# Side-chain choices in a nanobody against a copper-binding protein

The target was a copper-binding protein, with this sequence: MTPDNAFEPATVTIGVGERVGWINDSEWGHTVTAYEDGIPDEAAFFTTGEYDTERAARDAWPDGDLEVGETYEHTFEVAGEYDYFCVPHEDEMVGTVIVKDE

The starting nanobody, numbered sequentially along its chain, was: EVQLVESGGGLVQPGGSLRLSCAASGFTFGDALMSWVRQAPGKGLEWIGRIHPSGTPRYNPSLKSLVTISRDNSKNTLYLQMNSLRAEDTATYYCARIESEESRGGFYFLKFWGQGTTVTVSS

This is the structural model for those sequences.
Amino acid sequence: MTPDNAFEPATVTIGVGERVGWINDSEWGHTVTAYEDGIPDEAAFFTTGEYDTERAARDAWPDGDLEVGETYEHTFEVAGEYDYFCVPHEDEMVGTVIVKDE
Amino acid sequence: EVQLVESGGGLVQPGGSLRLSCAASGFTFGDALMSWVRQAPGKGLEWIGRIHPSGTPRYNPSLKSLVTISRDNSKNTLYLQMNSLRAEDTATYYCARIESEESRGGFYFLKFWGQGTTVTVSS
């Protein structure tokens, strides 16, 4: 059984405004979905599938995933810690982006 | 400072071939997983593939027969060979470094991107 349900790496550190993204080179669809309470207060919510809230993203599954071979790009404009998860794999597929102001 | 500089883009006729290069500096290129991505006008990013430090590539299944990724670690250079080009291959092509230590398939994070090189496929 292939361990496809992980963000690699689970924690990354970037600078404000850096262009970053995720590539789905696994065997299944996944989401990149922010925890609304796990991101800086000033930061915008983000998710694959263009939903406005965490609840909408959760309710939309299986819609809104990043399919195999697709890339999701996001620019983090506010310094802080951003916790995120994959909706169908939340028990094991979580990650953190640390955004530094430098 | 990490720098990635893509080159080799241009105008090519349908059915033609083109080889893109990415010159890397500011990190140990020979230890890094490297990737090519592209963005067609008005579209999102599409992953082309990635290549292990050993030279073993892995491709987006939809593009597997059209592209070849290679690297020359002695020259700190990543390559993308494209054949049988079509109008839909018109895009800006970027190289990027994958921020994973694993070489197996997975859900990877991309940091550091080049400025891109533009390929236009038109008669």

Every structure and every verdict on binding here came from computation, and none from experiment.

## 1. R58G and F109W

The predicted outcome of R58G with F109W was a large loss of binding. In the starting binder, the first baseline, R58 of CDR2 formed a salt bridge with target D25, and F109 of CDR3 lay against target V12, I14, V20 and W22. The mutant could not be placed reliably. Removing the charge or crowding the hydrophobic patch could each have been responsible.

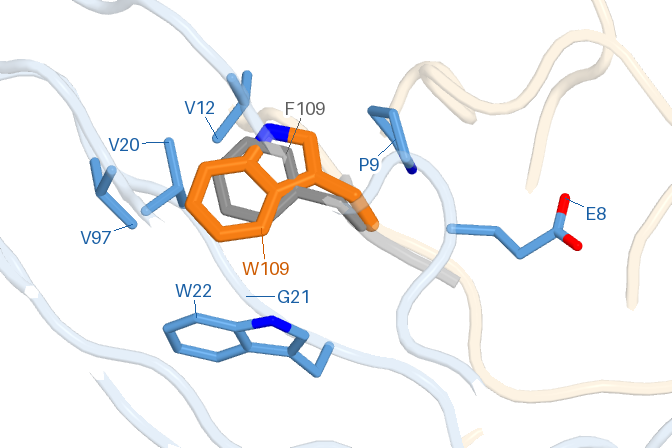
F109W near target V12, V20 and W22, with the old side chain in gray, the new one in orange and target residues in blue. Here and below, any dashes link polar atoms that lie close in one sampled model; the discussion ignores those that don't recur across predictions.

## 2. R58T and K111D

Compared with the baseline, R58T with K111D produced far looser predicted binding. K111, in CDR3, had touched target I14 and hydrogen-bonded to the backbone of target T13. No dependable binding mode emerged. Threonine could not preserve the salt bridge from position 58, and aspartate may have been repelled by target E18, but the effects were not separated.

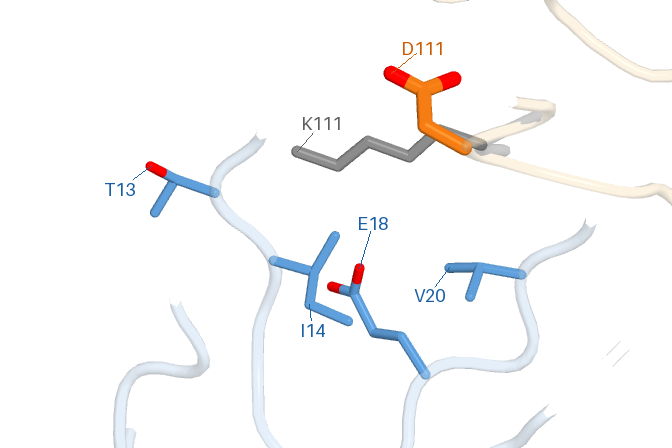
K111D beside target T13, I14, E18 and V20.

## 3. G106R and F107Y

The CDR3 pair G106R and F107Y was flagged as much looser than the baseline in the prediction. G106 had made backbone hydrogen bonds with target D25 and S26, while F107 filled a largely hydrophobic pocket of target F7, W22, N24, H30, V32, L66 and M93. The mutant's placement was uncertain. Either a bulky replacement for glycine or a buried hydroxyl might have disturbed the fit.

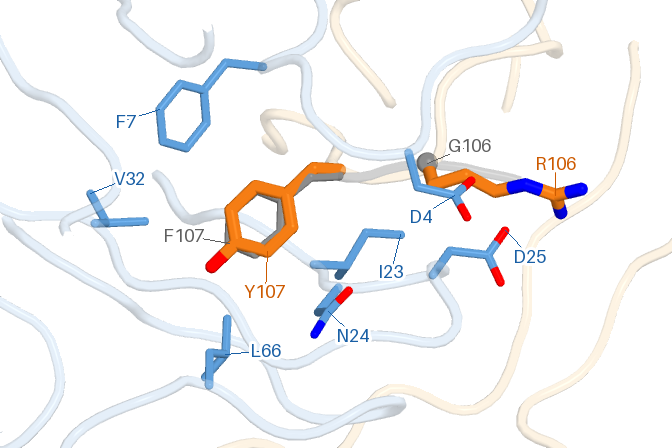
G106R and F107Y among target F7, N24, D25, V32 and L66.

## 4. F107D

Swapped into the baseline, F107D severely impaired predicted binding. The ring that had occupied the pocket around target F7 and W22 was gone, and no convincing complex remained. This single substitution showed that position 107 mattered in itself. Aspartate probably left space unfilled, and its charge would be costly to take out of water.

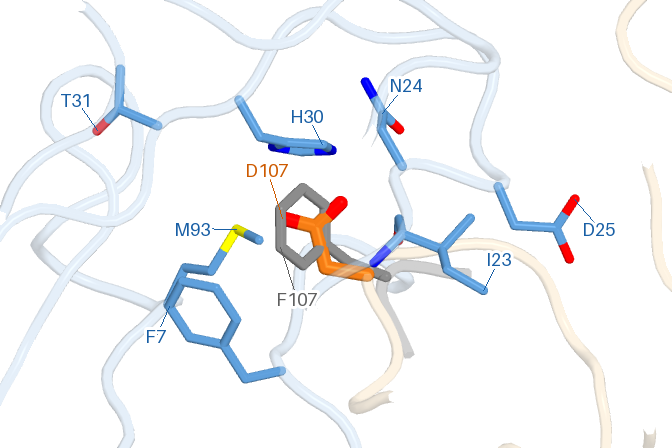
F107D with target F7, N24, H30 and M93.

## 5. F107W

For F107W, the predicted result was a loss of binding. Tryptophan kept the pocket contacts and added target I23, but the backbone hydrogen bond to target E8 disappeared, as did the bond from binder S100 to that residue. Contacts around target E18 and R19 were rearranged, with both gains and losses. The larger ring seemed to fit only by shifting the loop, so phenylalanine stayed.

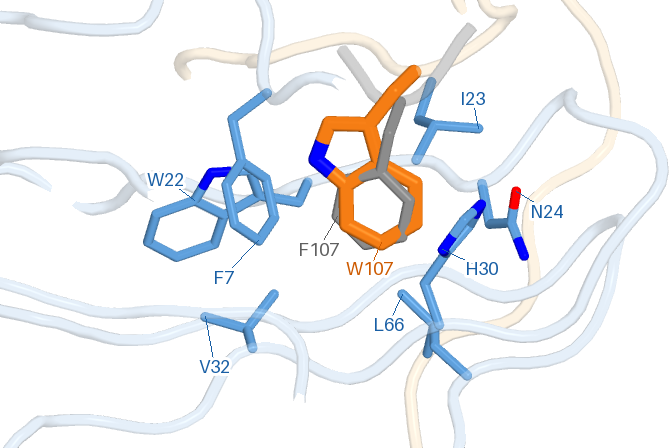
F107W among target F7, W22, I23, H30, V32 and L66.

## 6. F109M

Relative to the baseline, F109M gave roughly equivalent predicted binding. Methionine kept the backbone hydrogen bond to target E8 and the contacts with V12 and W22, while trading packing against target I14 and V20 for E8 and P9. A flexible, nonpolar side chain could apparently stand in for the ring. With no clear gain, the baseline kept F109.

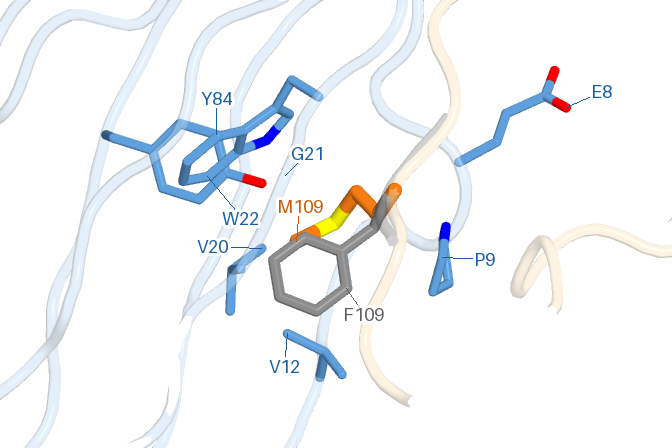
F109M near target E8, P9, V12 and W22.

## 7. L110K

The prediction marked L110K as far looser than the baseline. L110, in CDR3, had paired its backbone with target G21 and rested its side chain on I23 of the same target strand. The lysine mutant had no trustworthy placement. A charged tip was probably a poor partner for this nonpolar surface.

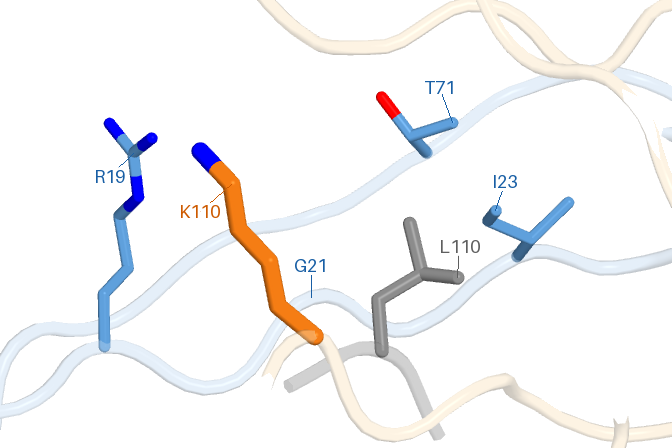
L110K beside target R19, G21, I23 and T71.

## 8. F107I and L110K

Introducing F107I and L110K together sharply weakened predicted binding. The substitutions removed both the ring in the target's F7 pocket and the leucine on target I23, and the new contacts could not be established. Because L110K had already been very damaging alone, this mutant said little about isoleucine at 107.

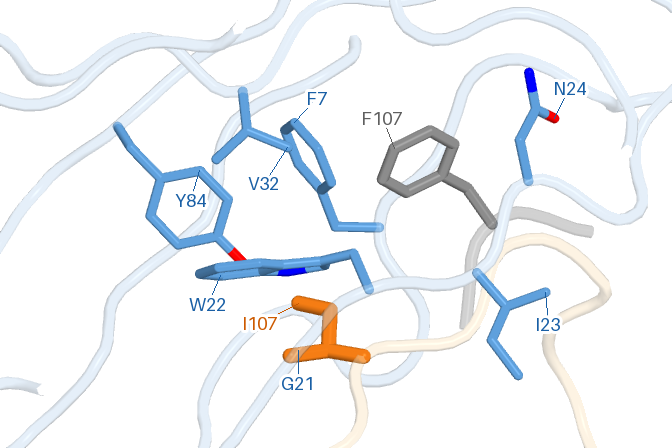
F107I, with the mutant laid onto the earlier design's pose, near target F7, W22, N24 and V32.

## 9. F107R

The computed effect of F107R on target engagement was a large loss. The complex was too uncertain to show what replaced phenylalanine's pocket contacts. Arginine is long, but it ends in a charged group that needs water or polar partners. Together with F107D, it suggested that the pocket disfavored charge of either sign.

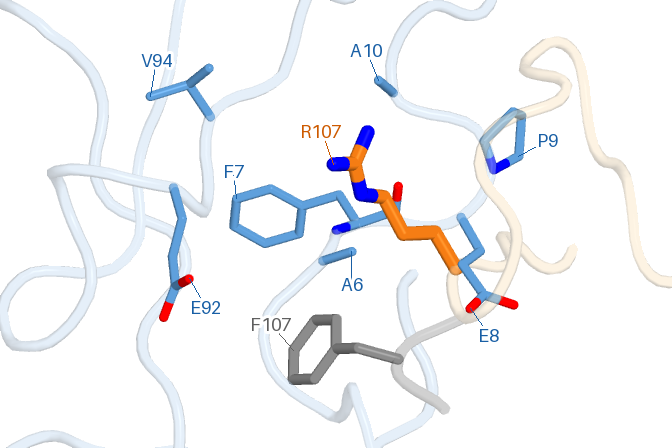
F107R, with the mutant superimposed on the earlier design's pose, near target F7, E8, P9 and E92.

## 10. L110E

Set against the baseline, L110E yielded much looser predicted binding. Leucine had covered target I23, whereas the glutamate mutant found no well-defined position on the target. Since lysine had fared similarly, the likely problem was replacing a hydrophobic side chain with a charged one, whatever its sign.

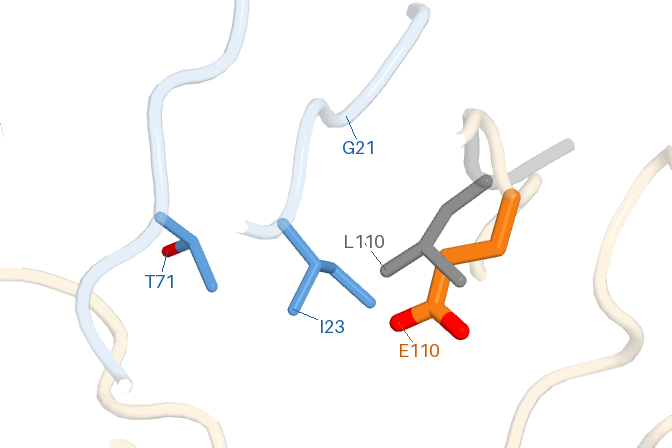
L110E next to target G21, I23 and T71.

## 11. F109D

F109D was flagged as far weaker than the baseline in predicted binding. No reliable arrangement replaced the ring's packing against target V12, I14, V20 and W22. The contrast with methionine was instructive: losing aromaticity had been tolerable, but a short, charged side chain apparently could not serve this oily patch.

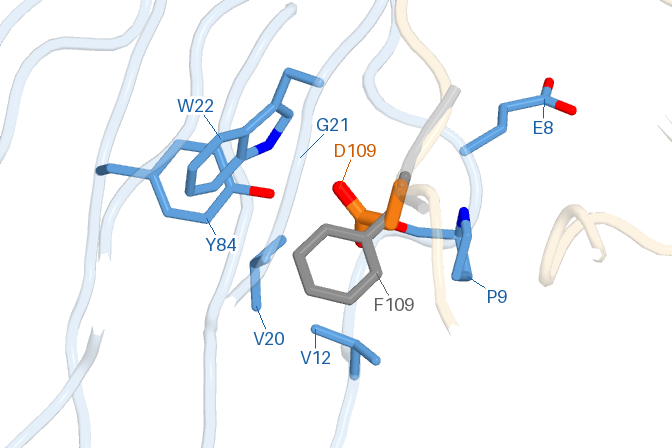
F109D with target E8, V12, V20 and W22.

## 12. E99P and K111F

Placed in the baseline's CDR3, E99P and K111F boosted predicted binding. E99 had only grazed target E8 and P9, whereas proline settled against P9. F111 gave up lysine's hydrogen bond to target T13 but spread across target V12, I14, E18 and V20. Binder Y94 also gained contact with target R19, and binder Y108 with target I23, although binder E102 came near the like-charged target E8.

Broader hydrophobic packing plausibly explained the gain, though neither substitution could be credited alone. Both entered the new baseline.

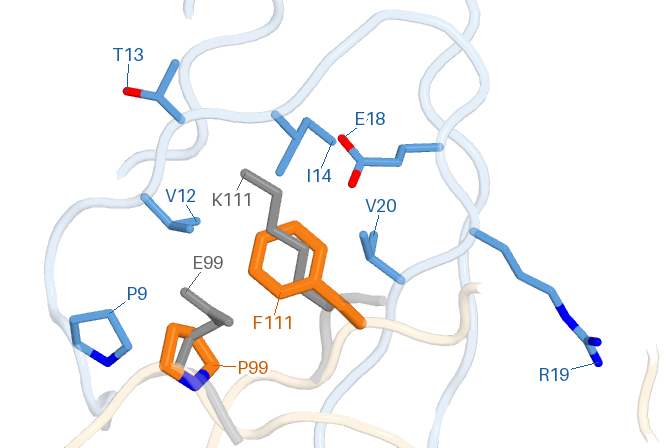
E99P and K111F with target P9, V12, I14, E18 and V20.

## 13. L110F

The predicted outcome of L110F was a large improvement in binding. Phenylalanine kept the backbone hydrogen bond to target G21 and extended the packing from I23 alone to target G21, W22 and T71. In the framework, binder L45 and G114 gained backbone hydrogen bonds to target T71 and R19, respectively. A salt bridge from binder R50 to target D25 was lost, along with Y108's packing on target I23.

A broad, nonpolar ring probably covered the strand better, especially over glycine, which has no side chain in the way. That reading also fitted the poor results with lysine and glutamate. L110F was carried forward.

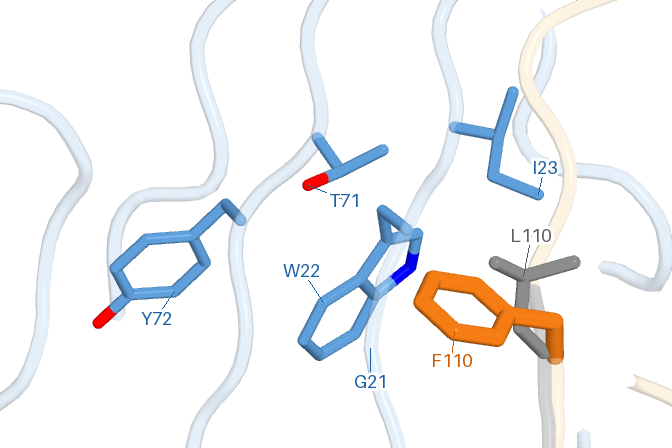
L110F beside target G21, W22, I23 and T71.

## 14. H52T

Compared with this baseline, H52T produced tighter predicted binding. Neither histidine nor threonine at this CDR2 position made a lasting contact with the target, so direct contacts did not explain the gain. Nearby, binder R50 recovered its salt bridge with target D25, and binder R58 gained a hydrogen bond to that residue's backbone. The smaller side chain may have let its neighbors settle more favorably. H52T joined the baseline.

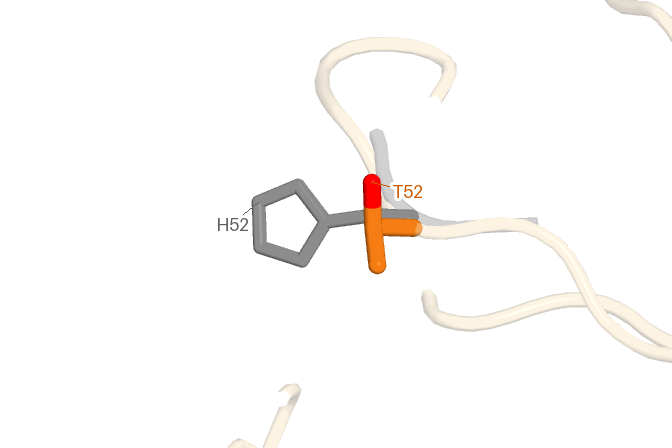
H52T, with no target residue close enough to be drawn.

## 15. G106K and F109Y

The prediction flagged G106K with F109Y as much looser than the baseline. K106 retained glycine's backbone hydrogen bonds to target D25 and S26. Y109 kept most of phenylalanine's contacts but lost target I14, while binder F111 lost its packing on target V12 and E18, and binder W113 its packing on E18. The losses clustered near position 109, hinting at a poorly accommodated hydroxyl, although this pair could not exclude a cost from lysine.

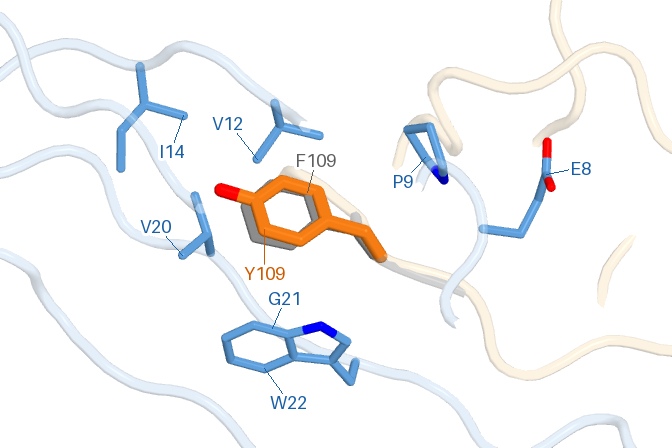
F109Y among target V12, I14, V20 and W22.

## 16. F107Y and Y108R

Swapping in F107Y and Y108R greatly impaired predicted binding. Next to the pocket-filling F107, binder Y108 had lain against target E8 and D25 and paired its backbone with target I23. Arginine might have seemed suited to those acidic neighbors, yet no credible complex resulted. Both mutants containing F107Y had fared very badly, which cast suspicion on its hydroxyl without isolating it.

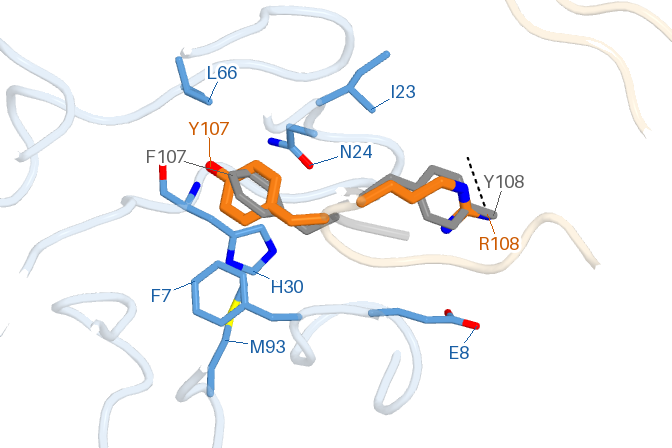
F107Y and Y108R near target F7, E8, I23, H30 and M93.

## 17. R104G and F111M

For R104G with F111M, the computed outcome was a loss of binding. R104, in CDR3, had only brushed target M1, T2 and P3, and glycine made no persistent contact. M111 held on to target I14 and V20 but no longer reached V12 or E18. Binder W47, R58 and F112 also lost contacts. Reduced coverage at 111 was a plausible cause, although glycine could also have made the loop too flexible.

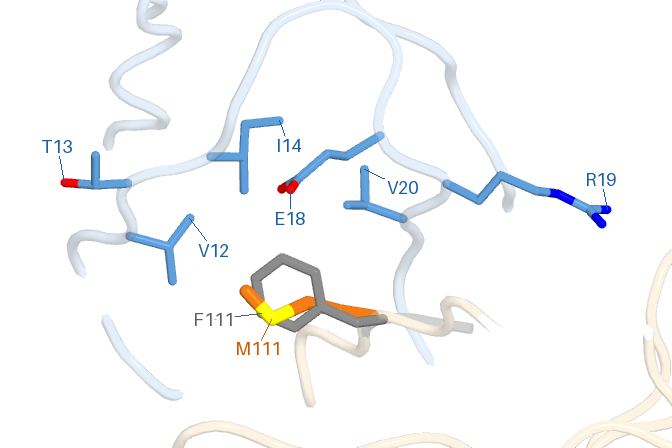
F111M beside target V12, I14, E18 and V20.

## 18. R50E and F111Y

Against the baseline, R50E with F111Y gave looser predicted binding. In CDR2, the salt bridge from R50 to target D25 became a close approach of negative charges, and binder R58 lost its hydrogen bond to the D25 backbone. Y111 gained a hydrogen bond to the backbone of target T13 but lost contact with target V12. Repulsion offered a ready explanation, though the tyrosine's share remained unknown.

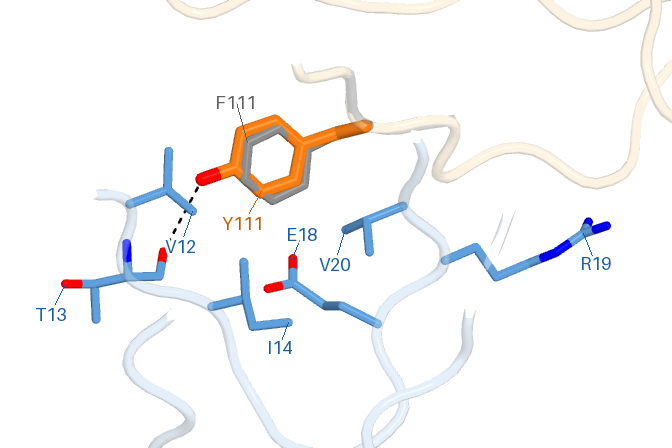
F111Y with target T13, I14, E18 and V20.

## 19. F109Y

On its own, F109Y was predicted to bind far more loosely than the baseline. Tyrosine kept the backbone bond to target E8 and the packing on V12 and V20, but lost target I14 and W22. Farther along the binder, F112 and W113 lost their hydrogen bonds to target R19 and E18, respectively.

The added hydroxyl was thus enough for a large predicted loss without G106K. As methionine had been tolerated and aspartate had not, this site appeared to require a nonpolar side chain more than an aromatic one.

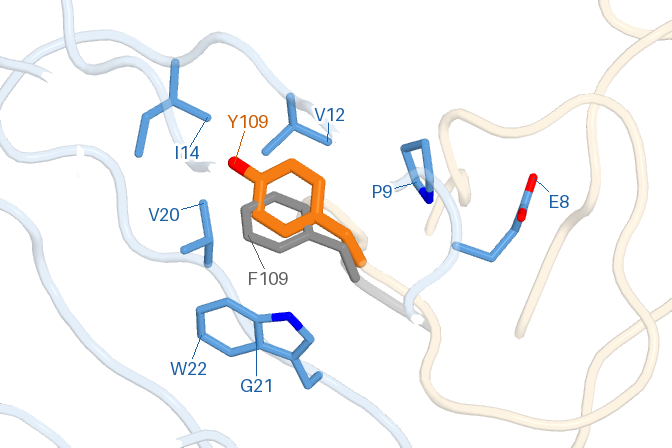
F109Y near target E8, V12, I14, V20 and W22.

## What this target wants from a binder

The best design overall was mutant 14, which carried H52T, E99P, L110F and K111F. Its interface was modelled with confidence, and its predicted binding ranked far above that of the start.

Its sequence was: EVQLVESGGGLVQPGGSLRLSCAASGFTFGDALMSWVRQAPGKGLEWIGRITPSGTPRYNPSLKSLVTISRDNSKNTLYLQMNSLRAEDTATYYCARIPSEESRGGFYFFFFWGQGTTVTVSS

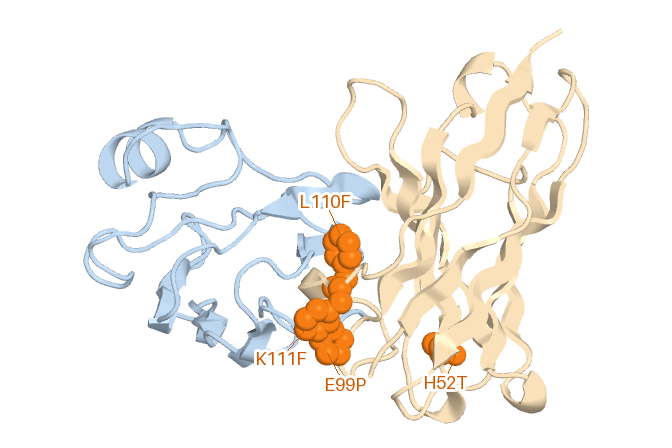
The whole final complex, with the target in pale blue, the binder in pale orange and the side chains that differ from the start as orange spheres.

The predictions favored a CDR3 that laid binder residues 106 to 112 along the target, combining backbone hydrogen bonds with hydrophobic packing. Phenylalanine was the best residue tried at 107, in the pocket around target F7 and W22, where even tryptophan fell short. Position 109 called for a nonpolar side chain, with phenylalanine and methionine about equal. Phenylalanine at 110, over target G21 and I23, gave the clearest single gain. It was also favored at 111, against target V12, I14 and V20, although it arrived with proline at 99 and was never tested alone.

Around this core, the predictions favored arginines at binder positions 50 and 58 facing target D25, on evidence from paired substitutions, and threonine at 52, which seemed to act indirectly. Framework residues, including L45, W47 and W113, supplied further contacts but were not varied.

The predictions argued against charge of either sign at 107 or 110, against aspartate or tyrosine at 109 and, less certainly, against an acidic residue facing target D25. Overall, they favored well-fitted nonpolar side chains in the center of the interface and complementary charges at its edge.